# Interface edits in a minibinder against ADAMTS-like 1

The starting design was a helical minibinder of 68 residues, modelled with its first two helices against ADAMTS-like 1.

Target sequence: MSPVLDKDTLWDAWGSWSECSRTCGGGASYSLRRCLSSKTCEGQNIKYRTCSNVDCPPDAGDFRAQQCSAHADVRYLGQYHEWLPVYNDPDNPCALKCKAKGSGLLVELAPKVLDGTRCYTESLDMCISGVCQVGGKPRGFLGFFDCICIVRHFLM

Starting binder: QSQIEMLYEAFKQNPDDAAIQRFFFNDAIRLIQRYGVDGPEGRAALRLMLEVKDRFSASQRAVIERFQ

The predicted pose of the binder on its target:
Amino acid sequence: MSPVLDKDTLWDAWGSWSECSRTCGGGASYSLRRCLSSKTCEGQNIKYRTCSNVDCPPDAGDFRAQQCSAHADVRYLGQYHEWLPVYNDPDNPCALKCKAKGSGLLVELAPKVLDGTRCYTESLDMCISGVCQVGGKPRGFLGFFDCICIVRHFLM
Amino acid sequence: QSQIEMLYEAFKQNPDDAAIQRFFFNDAIRLIQRYGVDGPEGRAALRLMLEVKDRFSASQRAVIERFQ
Repeated sequence: MSPVLDKDTLWDAWGSWSECSRTCGGGASYSLRRCLSSKTCEGQNIKYRTCSNVDCPPDAGDFRAQQCSAHADVRYLGQYHEWLPVYNDPDNPCALKCKAKGSGLLVELAPKVLDGTRCYTESLDMCISGVCQVGGKPRGFLGFFDCICIVRHFLM
Repeated sequence: QSQIEMLYEAFKQNPDDAAIQRFFFNDAIRLIQRYGVDGPEGRAALRLMLEVKDRFSASQRAVIERFQ
């Protein structure tokens, strides 16, 4: 029987972050760890972060719209539809809700959007596994490229 | 233990986590595409995917079947 003192049950260090799921417009990466104890460690063995917060080229299109349009080749109630994205859903911004062009039929085509989909328009927060996560801070041209610690924003 | 094996174990422990499922699918497919199904890394990745293929969508399974 293993000791009951949790300080003797240790996780291995978190591994390297995976490559981001996307190269622009929002994505997610993961890191893994192993429990070093012969018994179950408390907590999760995987964690996520947001990544690729830079905008895609203008002609790349919107990631949520792409997810809706990917359902165009699958019948819904016996018909094919052109699906348009629903943004800023107050009930669940991380569900894939789409609207059929023409009829206006509103359908949740998937319970979760793909990881890295923005939760809201005008926000860097992104959905990971259906949960809205705080996005990365925007990289300001003036601050982060000059590498002057506490005075990055004021000294050049 | 390779990163794909650790991710596979995390997927098995968290079957309702869509992010793990998509990461595992994509990373395993990347290994197969990079090394081929005849290479040891590709064969191992394909074998792991097949052990849990019932957890994938129909479209994902169709992709896996292209390598069988």

Helix 1 laid M6 and L7 across a strand and adjoining loop bearing target Y30, L32, R33 and R34. Helix 2 grouped A19, I20 and F23 around target Y48, while binder R22 formed a salt bridge with target D115. All structures and outcomes described here were computed, not measured. Each mutant was built on and compared with the parent sequence, the best design up to that point.

## Helix 1 and the target strands

The first edit, A10Y, replaced an alanine that only grazed target L32 and N45. The mutant behaved in the predictions as a compromised binder. No reliable pose emerged, so contacts could not explain the loss, although tyrosine may have been too bulky for the site.

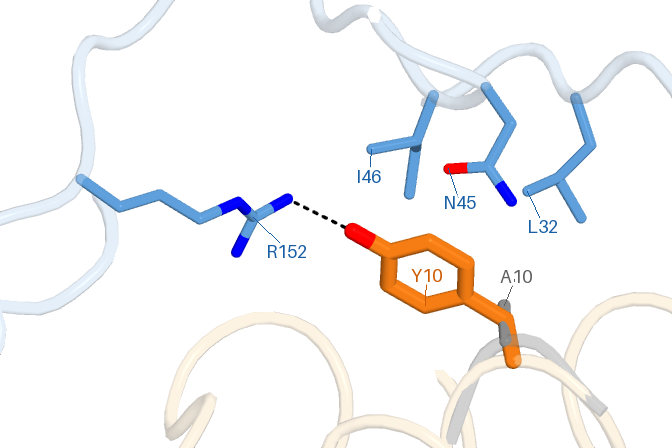
A10Y beside target L32 and N45, with the old side chain gray, the new one orange and target residues blue. In every panel, a dashed line is a polar contact in that particular model; the text counts only contacts that most of the models share.

M6L exchanged the methionine lying against target L32, R33 and R34 for a branched hydrophobic residue. Introducing it left predicted affinity about the same. Leucine reached only target R34, and binder Q13 lost its hydrogen bond to target N45, suggesting some tolerance in this area. The edit was not retained.

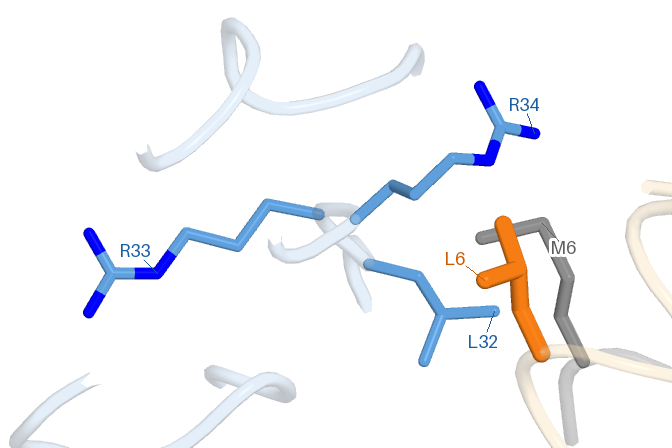
M6L with target L32, R33 and R34.

M6T+L7M changed that methionine together with the leucine resting on target Y30 and L32. Under these edits, the modelled interface became far weaker. The binder could not be placed with confidence. A smaller, more polar residue beside a more flexible one may have undermined the hydrophobic patch, but their effects were not separated.

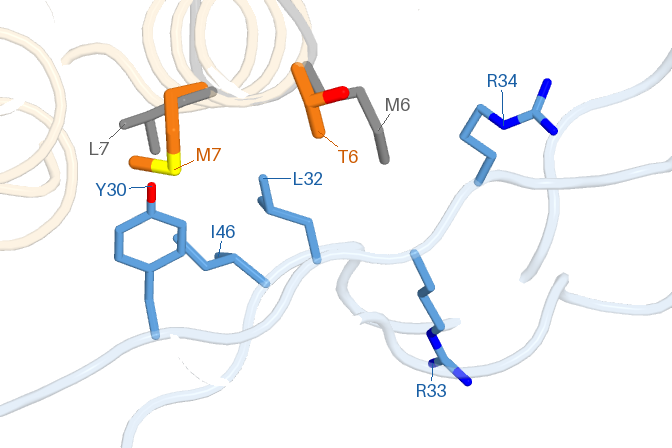
M6T+L7M laid onto the earlier pose, with target Y30, L32, R33 and R34.

## The loop and the start of helix 2

I20E put a carboxylate in place of an isoleucine that contacted target I46 and hydrogen-bonded through its backbone to target Y48. After the edit, predicted affinity was much lower. There was no dependable pose, plausibly because stripping water from a charge is costly against a hydrophobic surface.

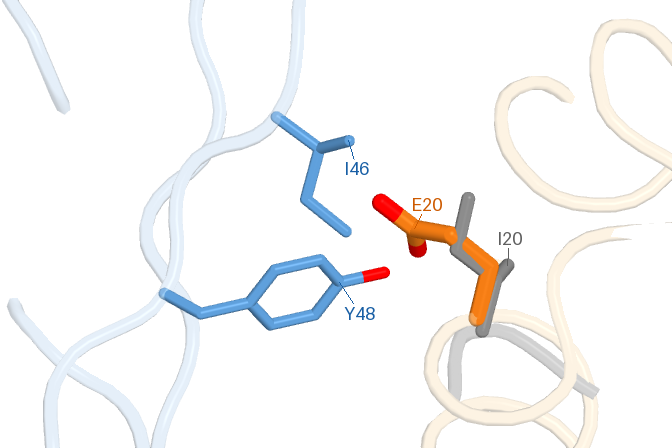
I20E laid onto the earlier pose, with target I46 and Y48.

D16Q neutralized a loop residue whose backbone hydrogen-bonded to target K112. This mutant was computed to bind about as well as the parent sequence, which stayed in place. Glutamine only brushed target K112, so the original bond and charge probably contributed little.

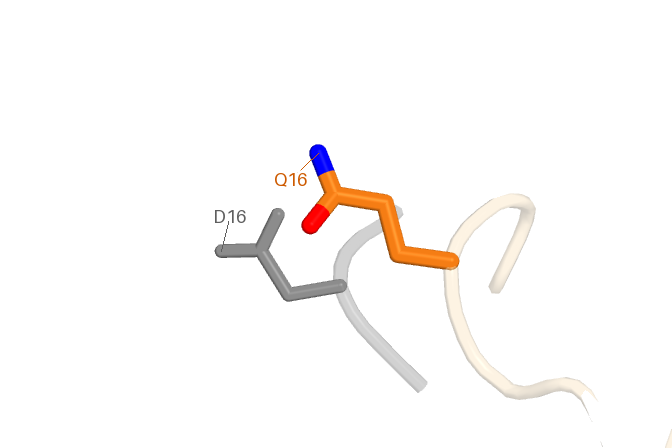
D16Q, with no target residue near enough to be drawn.

## Helices 1 and 4

A10V+A58R altered two alanines, the first in light contact with target L32 and N45, the second on helix 4 with no steady partner. Introducing the pair raised predicted affinity, and it became the parent sequence. V10 still made only light contact, whereas R58 hydrogen-bonded to target Y80 and the backbone of target D73. The pose shifted: binder Q3 traded its hydrogen bond to target Y30 for one to the S16 backbone and packed against S18 and Y30, while binder D17 lost its bonds to target Y48 and S129. A new anchor on helix 4 was a plausible cause, though neither edit was tested alone.

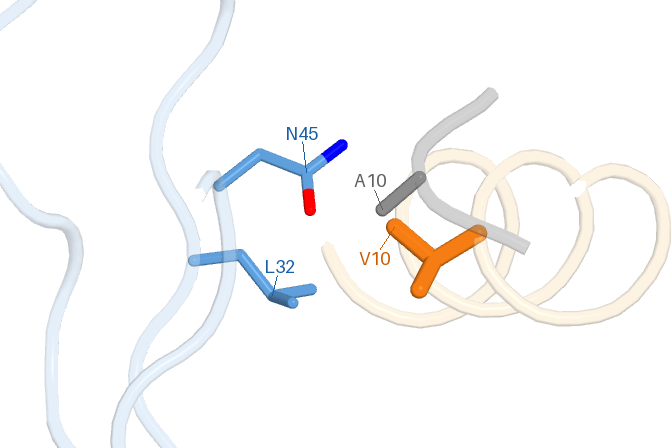
The A10V edit with target L32 and N45.

M6D+S59Y replaced the methionine covering target L32, R33 and R34 and a serine that hydrogen-bonded to target D73. Under these edits, the predicted interface weakened. In a shifted pose, D6 formed a salt bridge with target R34, and Y59 lay against target C132 and bonded to its backbone. These contacts apparently did not make up for those given up.

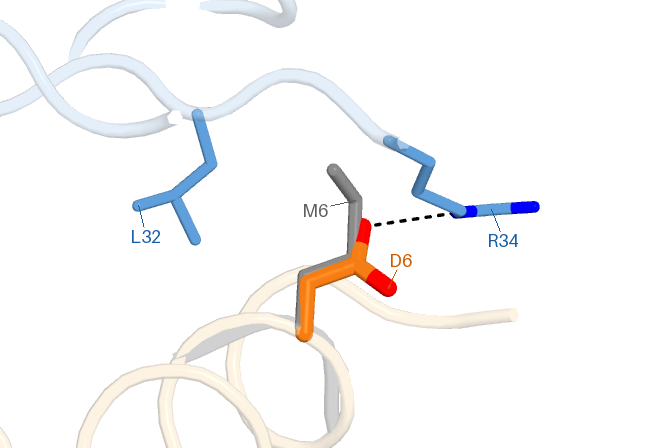
M6D with target L32 and R34, the old binder laid onto the new pose.

## Helix 2 and the surface around target Y30

R22Y replaced a binder arginine that, in the current parent sequence, simply leaned on target L114. After the edit, computed affinity was higher, and tyrosine was carried forward. Its ring contacted target S21, F63 and L114, and it hydrogen-bonded to target Q66. A broad, rigid ring probably filled this partly hydrophobic site better than a flexible, charged chain.

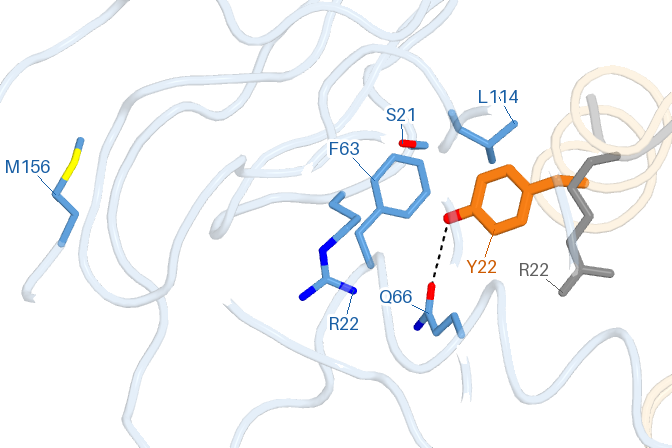
R22Y with target S21, F63, Q66 and L114.

F23H changed the phenylalanine seated among target S21, A28, Y30 and Y48. The mutant behaved as an improved binder in the model and became the parent sequence. Histidine kept the contacts with target A28, Y30 and Y48 and added packing and a hydrogen bond to D115. As the pose shifted, binder N26 bonded to the target S21 backbone and binder Y22 left target F63. The imidazole ring seemed to suit a site with both aromatic and acidic neighbours.

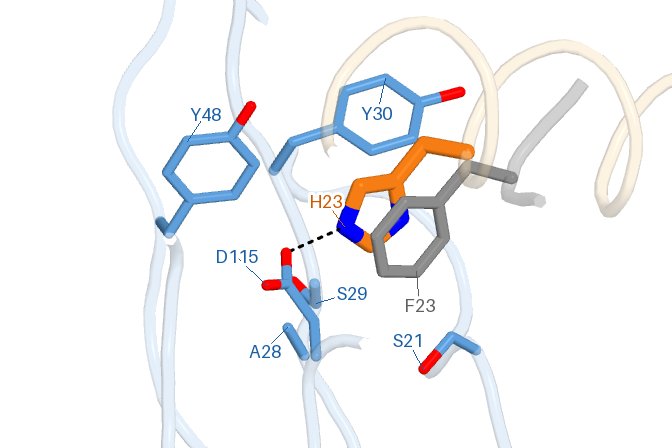
F23H with target A28, Y30, Y48 and D115.

R30T shortened an arginine that ran along target E19 and hydrogen-bonded to the backbone of target C20. Introducing it lowered predicted affinity. Threonine made no lasting contact, presumably lacking the reach and positive charge that suited this stretch of loop.

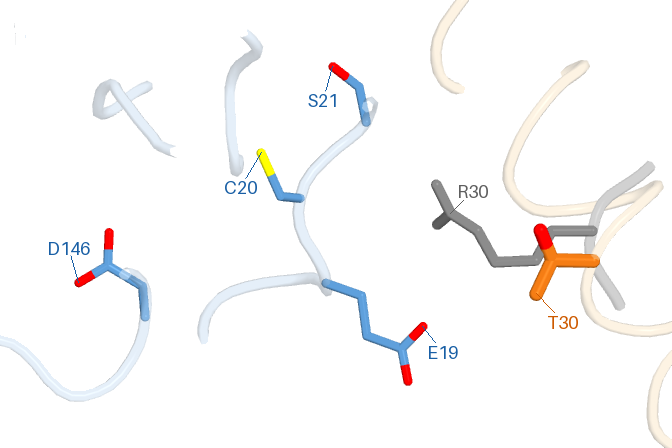
R30T with target E19, C20 and S21.

Q3N+D27W changed two residues touching target Y30. The glutamine also engaged target S18 and the S16 backbone, and the aspartate hydrogen-bonded to Y30. Under these edits, the modelled interface became much weaker. No trustworthy pose was obtained, leaving lost reach at position 3 and crowding at position 27 as untested explanations.

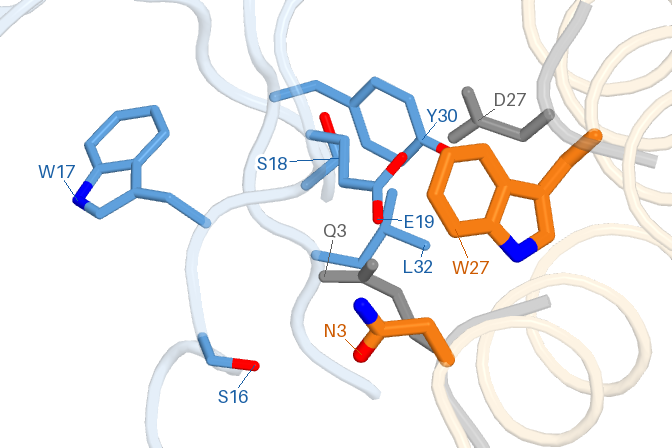
Q3N+D27W with target S16, S18 and Y30.

Y22Q removed the ring that now lay against target S21, L114 and D115. After the edit, expected affinity was lower. Glutamine retained only target L114, and binder N26 lost its bond to target S21. Like the earlier arginine, a flexible polar chain appeared to cover this surface less well than tyrosine.

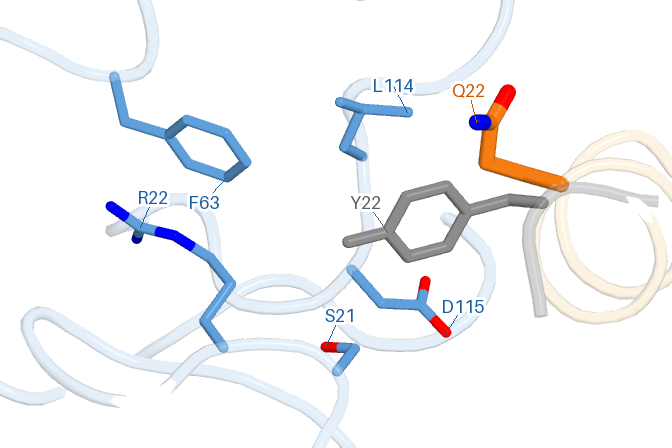
Y22Q with target S21, L114 and D115.

D27T replaced the aspartate that both touched and hydrogen-bonded to target Y30. The mutant was predicted to be roughly equivalent to the parent sequence and was not adopted. Threonine preserved the hydrogen bond, suggesting that a small polar group sufficed without a charge.

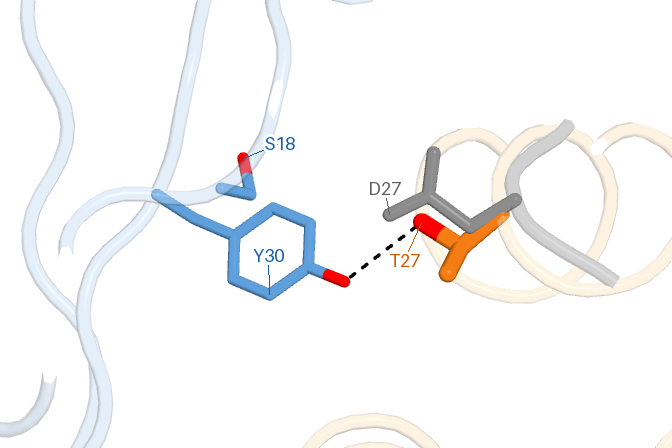
D27T with target S18 and Y30.

N26F+R58M put hydrophobic residues in place of two that hydrogen-bonded to the target backbone, at S21 and D73 respectively. Introducing them sharply lowered predicted affinity. Neither new side chain held a steady contact. Losing polar anchors was the likely cause, though the share of each remained unknown.

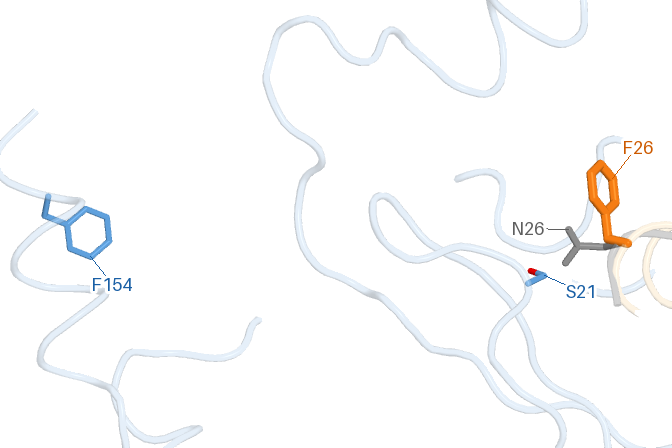
The N26F edit with target S21 and F154.

N26H changed only the asparagine bonded to the backbone of target S21. Under this edit, the computed interface became weaker. Histidine kept that bond and added packing against the same serine, so the contacts did not account for the decline.

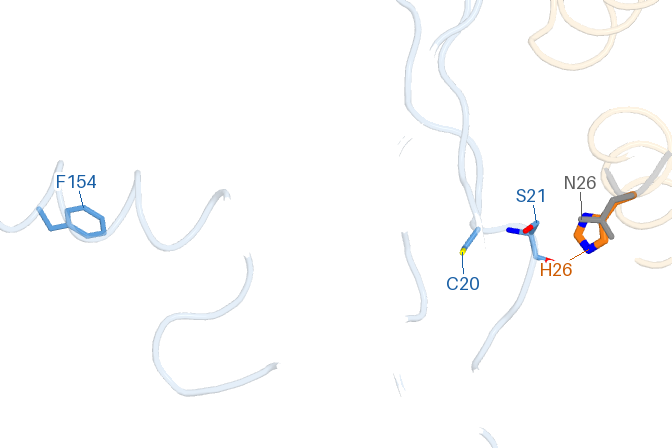
N26H with target C20, S21 and F154.

A19N enlarged an alanine that scarcely reached target Y48, D115 and S129. After the edit, predicted affinity was higher, and the mutant became the parent sequence. Asparagine hydrogen-bonded to the backbones of target V113 and D115 and to the D115 side chain, and settled against L114 and D115. Binder H23 lost contact with target Y48, but pairing an amide with the loop's polar groups probably outweighed this.

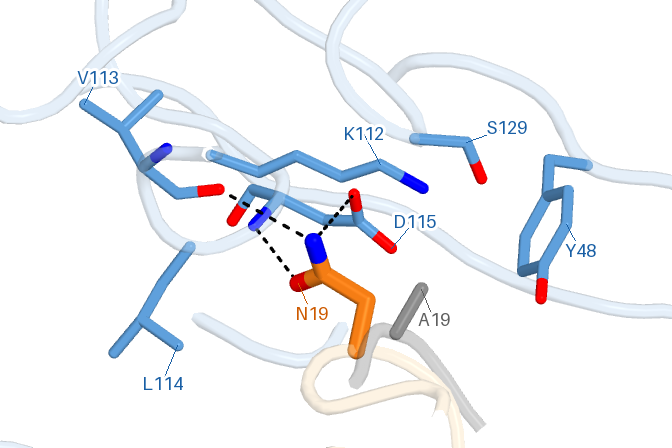
A19N with target V113, L114 and D115.

## The flanking helices and position 20

Q3F+L7V replaced the glutamine bonded to the target S16 backbone and the leucine on target Y30 and L32. The mutant behaved as a poorer binder in the predictions. F3 kept the packing against target S18 and Y30 but not the hydrogen bond, V7 kept the leucine's partners, and binder H23 lost target A28. The missing bond or the smaller valine could have been responsible.

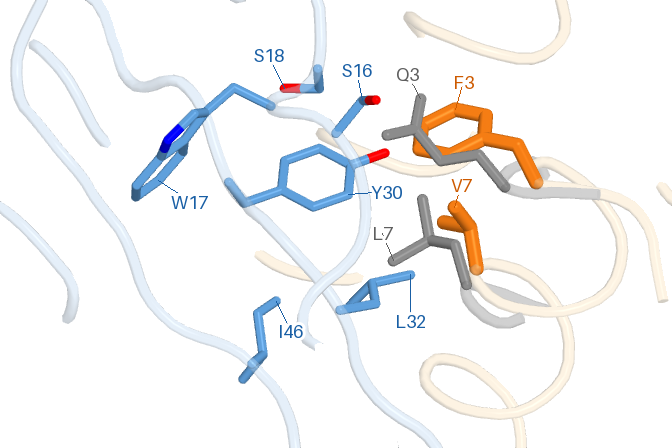
Q3F+L7V with target S16, S18, Y30 and L32.

R66N altered a helix 4 arginine with no persistent target contact. Introducing it kept modelled affinity about level, and the parent sequence was unchanged. Asparagine found no partner either, as expected of a position outside the interface.

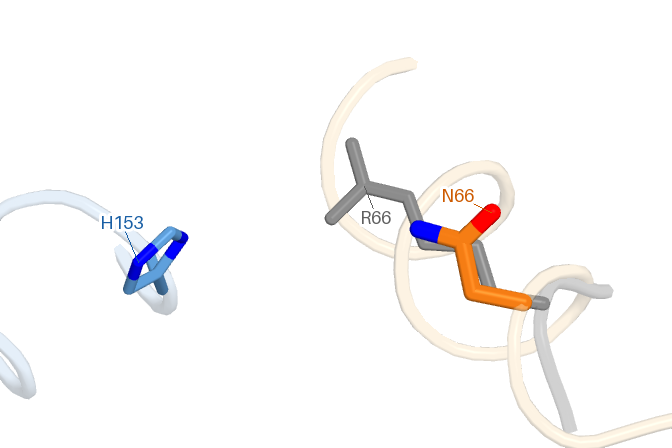
R66N with target H153.

Q3F+I20L again replaced the glutamine engaging target S16, S18 and Y30, this time along with an isoleucine that by now only skimmed target Y48. Under these edits, the predicted interface became far weaker. F3 again lacked the backbone bond, L20 lightly touched target I46 and Y48, and the salt bridge then linking binder R58 to target D73 gave way to simple packing. Both mutants carrying Q3F fared poorly, but that edit was never isolated, and the modest contact changes did not fully explain so large a loss.

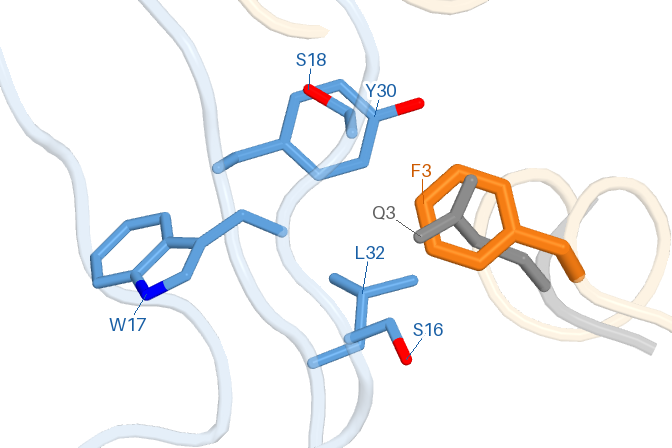
The Q3F edit with target S16, S18 and Y30.

## The whole interface

The best design carried A10V+A19N+R22Y+F23H+A58R. It was predicted to bind far better than the starting design, with a confidently modelled interface.

Final binder: QSQIEMLYEVFKQNPDDANIQYHFFNDAIRLIQRYGVDGPEGRAALRLMLEVKDRFSRSQRAVIERFQ

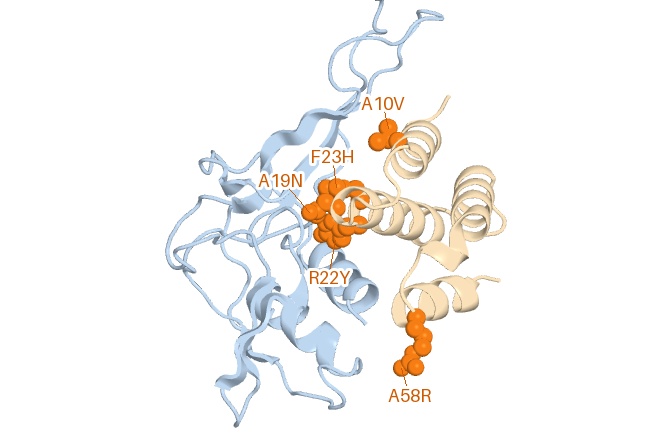
The final complex, with the target pale blue, the binder pale orange and side chains that differ from the start as orange spheres.

The predictions favored a helix 2 that combined ring packing with hydrogen bonds to the target's loops: asparagine at 19 for target V113 to D115, tyrosine at 22 against target S21 and L114, and histidine at 23 between target Y30 and D115. Further along, they preferred asparagine at 26 and a long, basic residue at 30 for target E19 to S21, and accepted aspartate or threonine at 27.

On helix 1, they favored glutamine at 3, methionine or leucine at 6, leucine at 7 and a small residue at 10, facing the surface around target Y30 and L32. On helix 4, they favored arginine at 58 beside target D73. The evidence for positions 3, 7 and 58 came only from paired edits. In the final model, binder R34 also paired with target E19, and binder F25 and Q60 contacted target F154, but these positions were never varied.

The predictions argued against tyrosine at 10, a negative charge at 20, a flexible polar chain at 22, a ring at 26 and a short side chain at 30. Paired edits that made position 6 polar, put tryptophan at 27 or removed the hydrogen-bonding groups at 3 or 58 were also disfavored.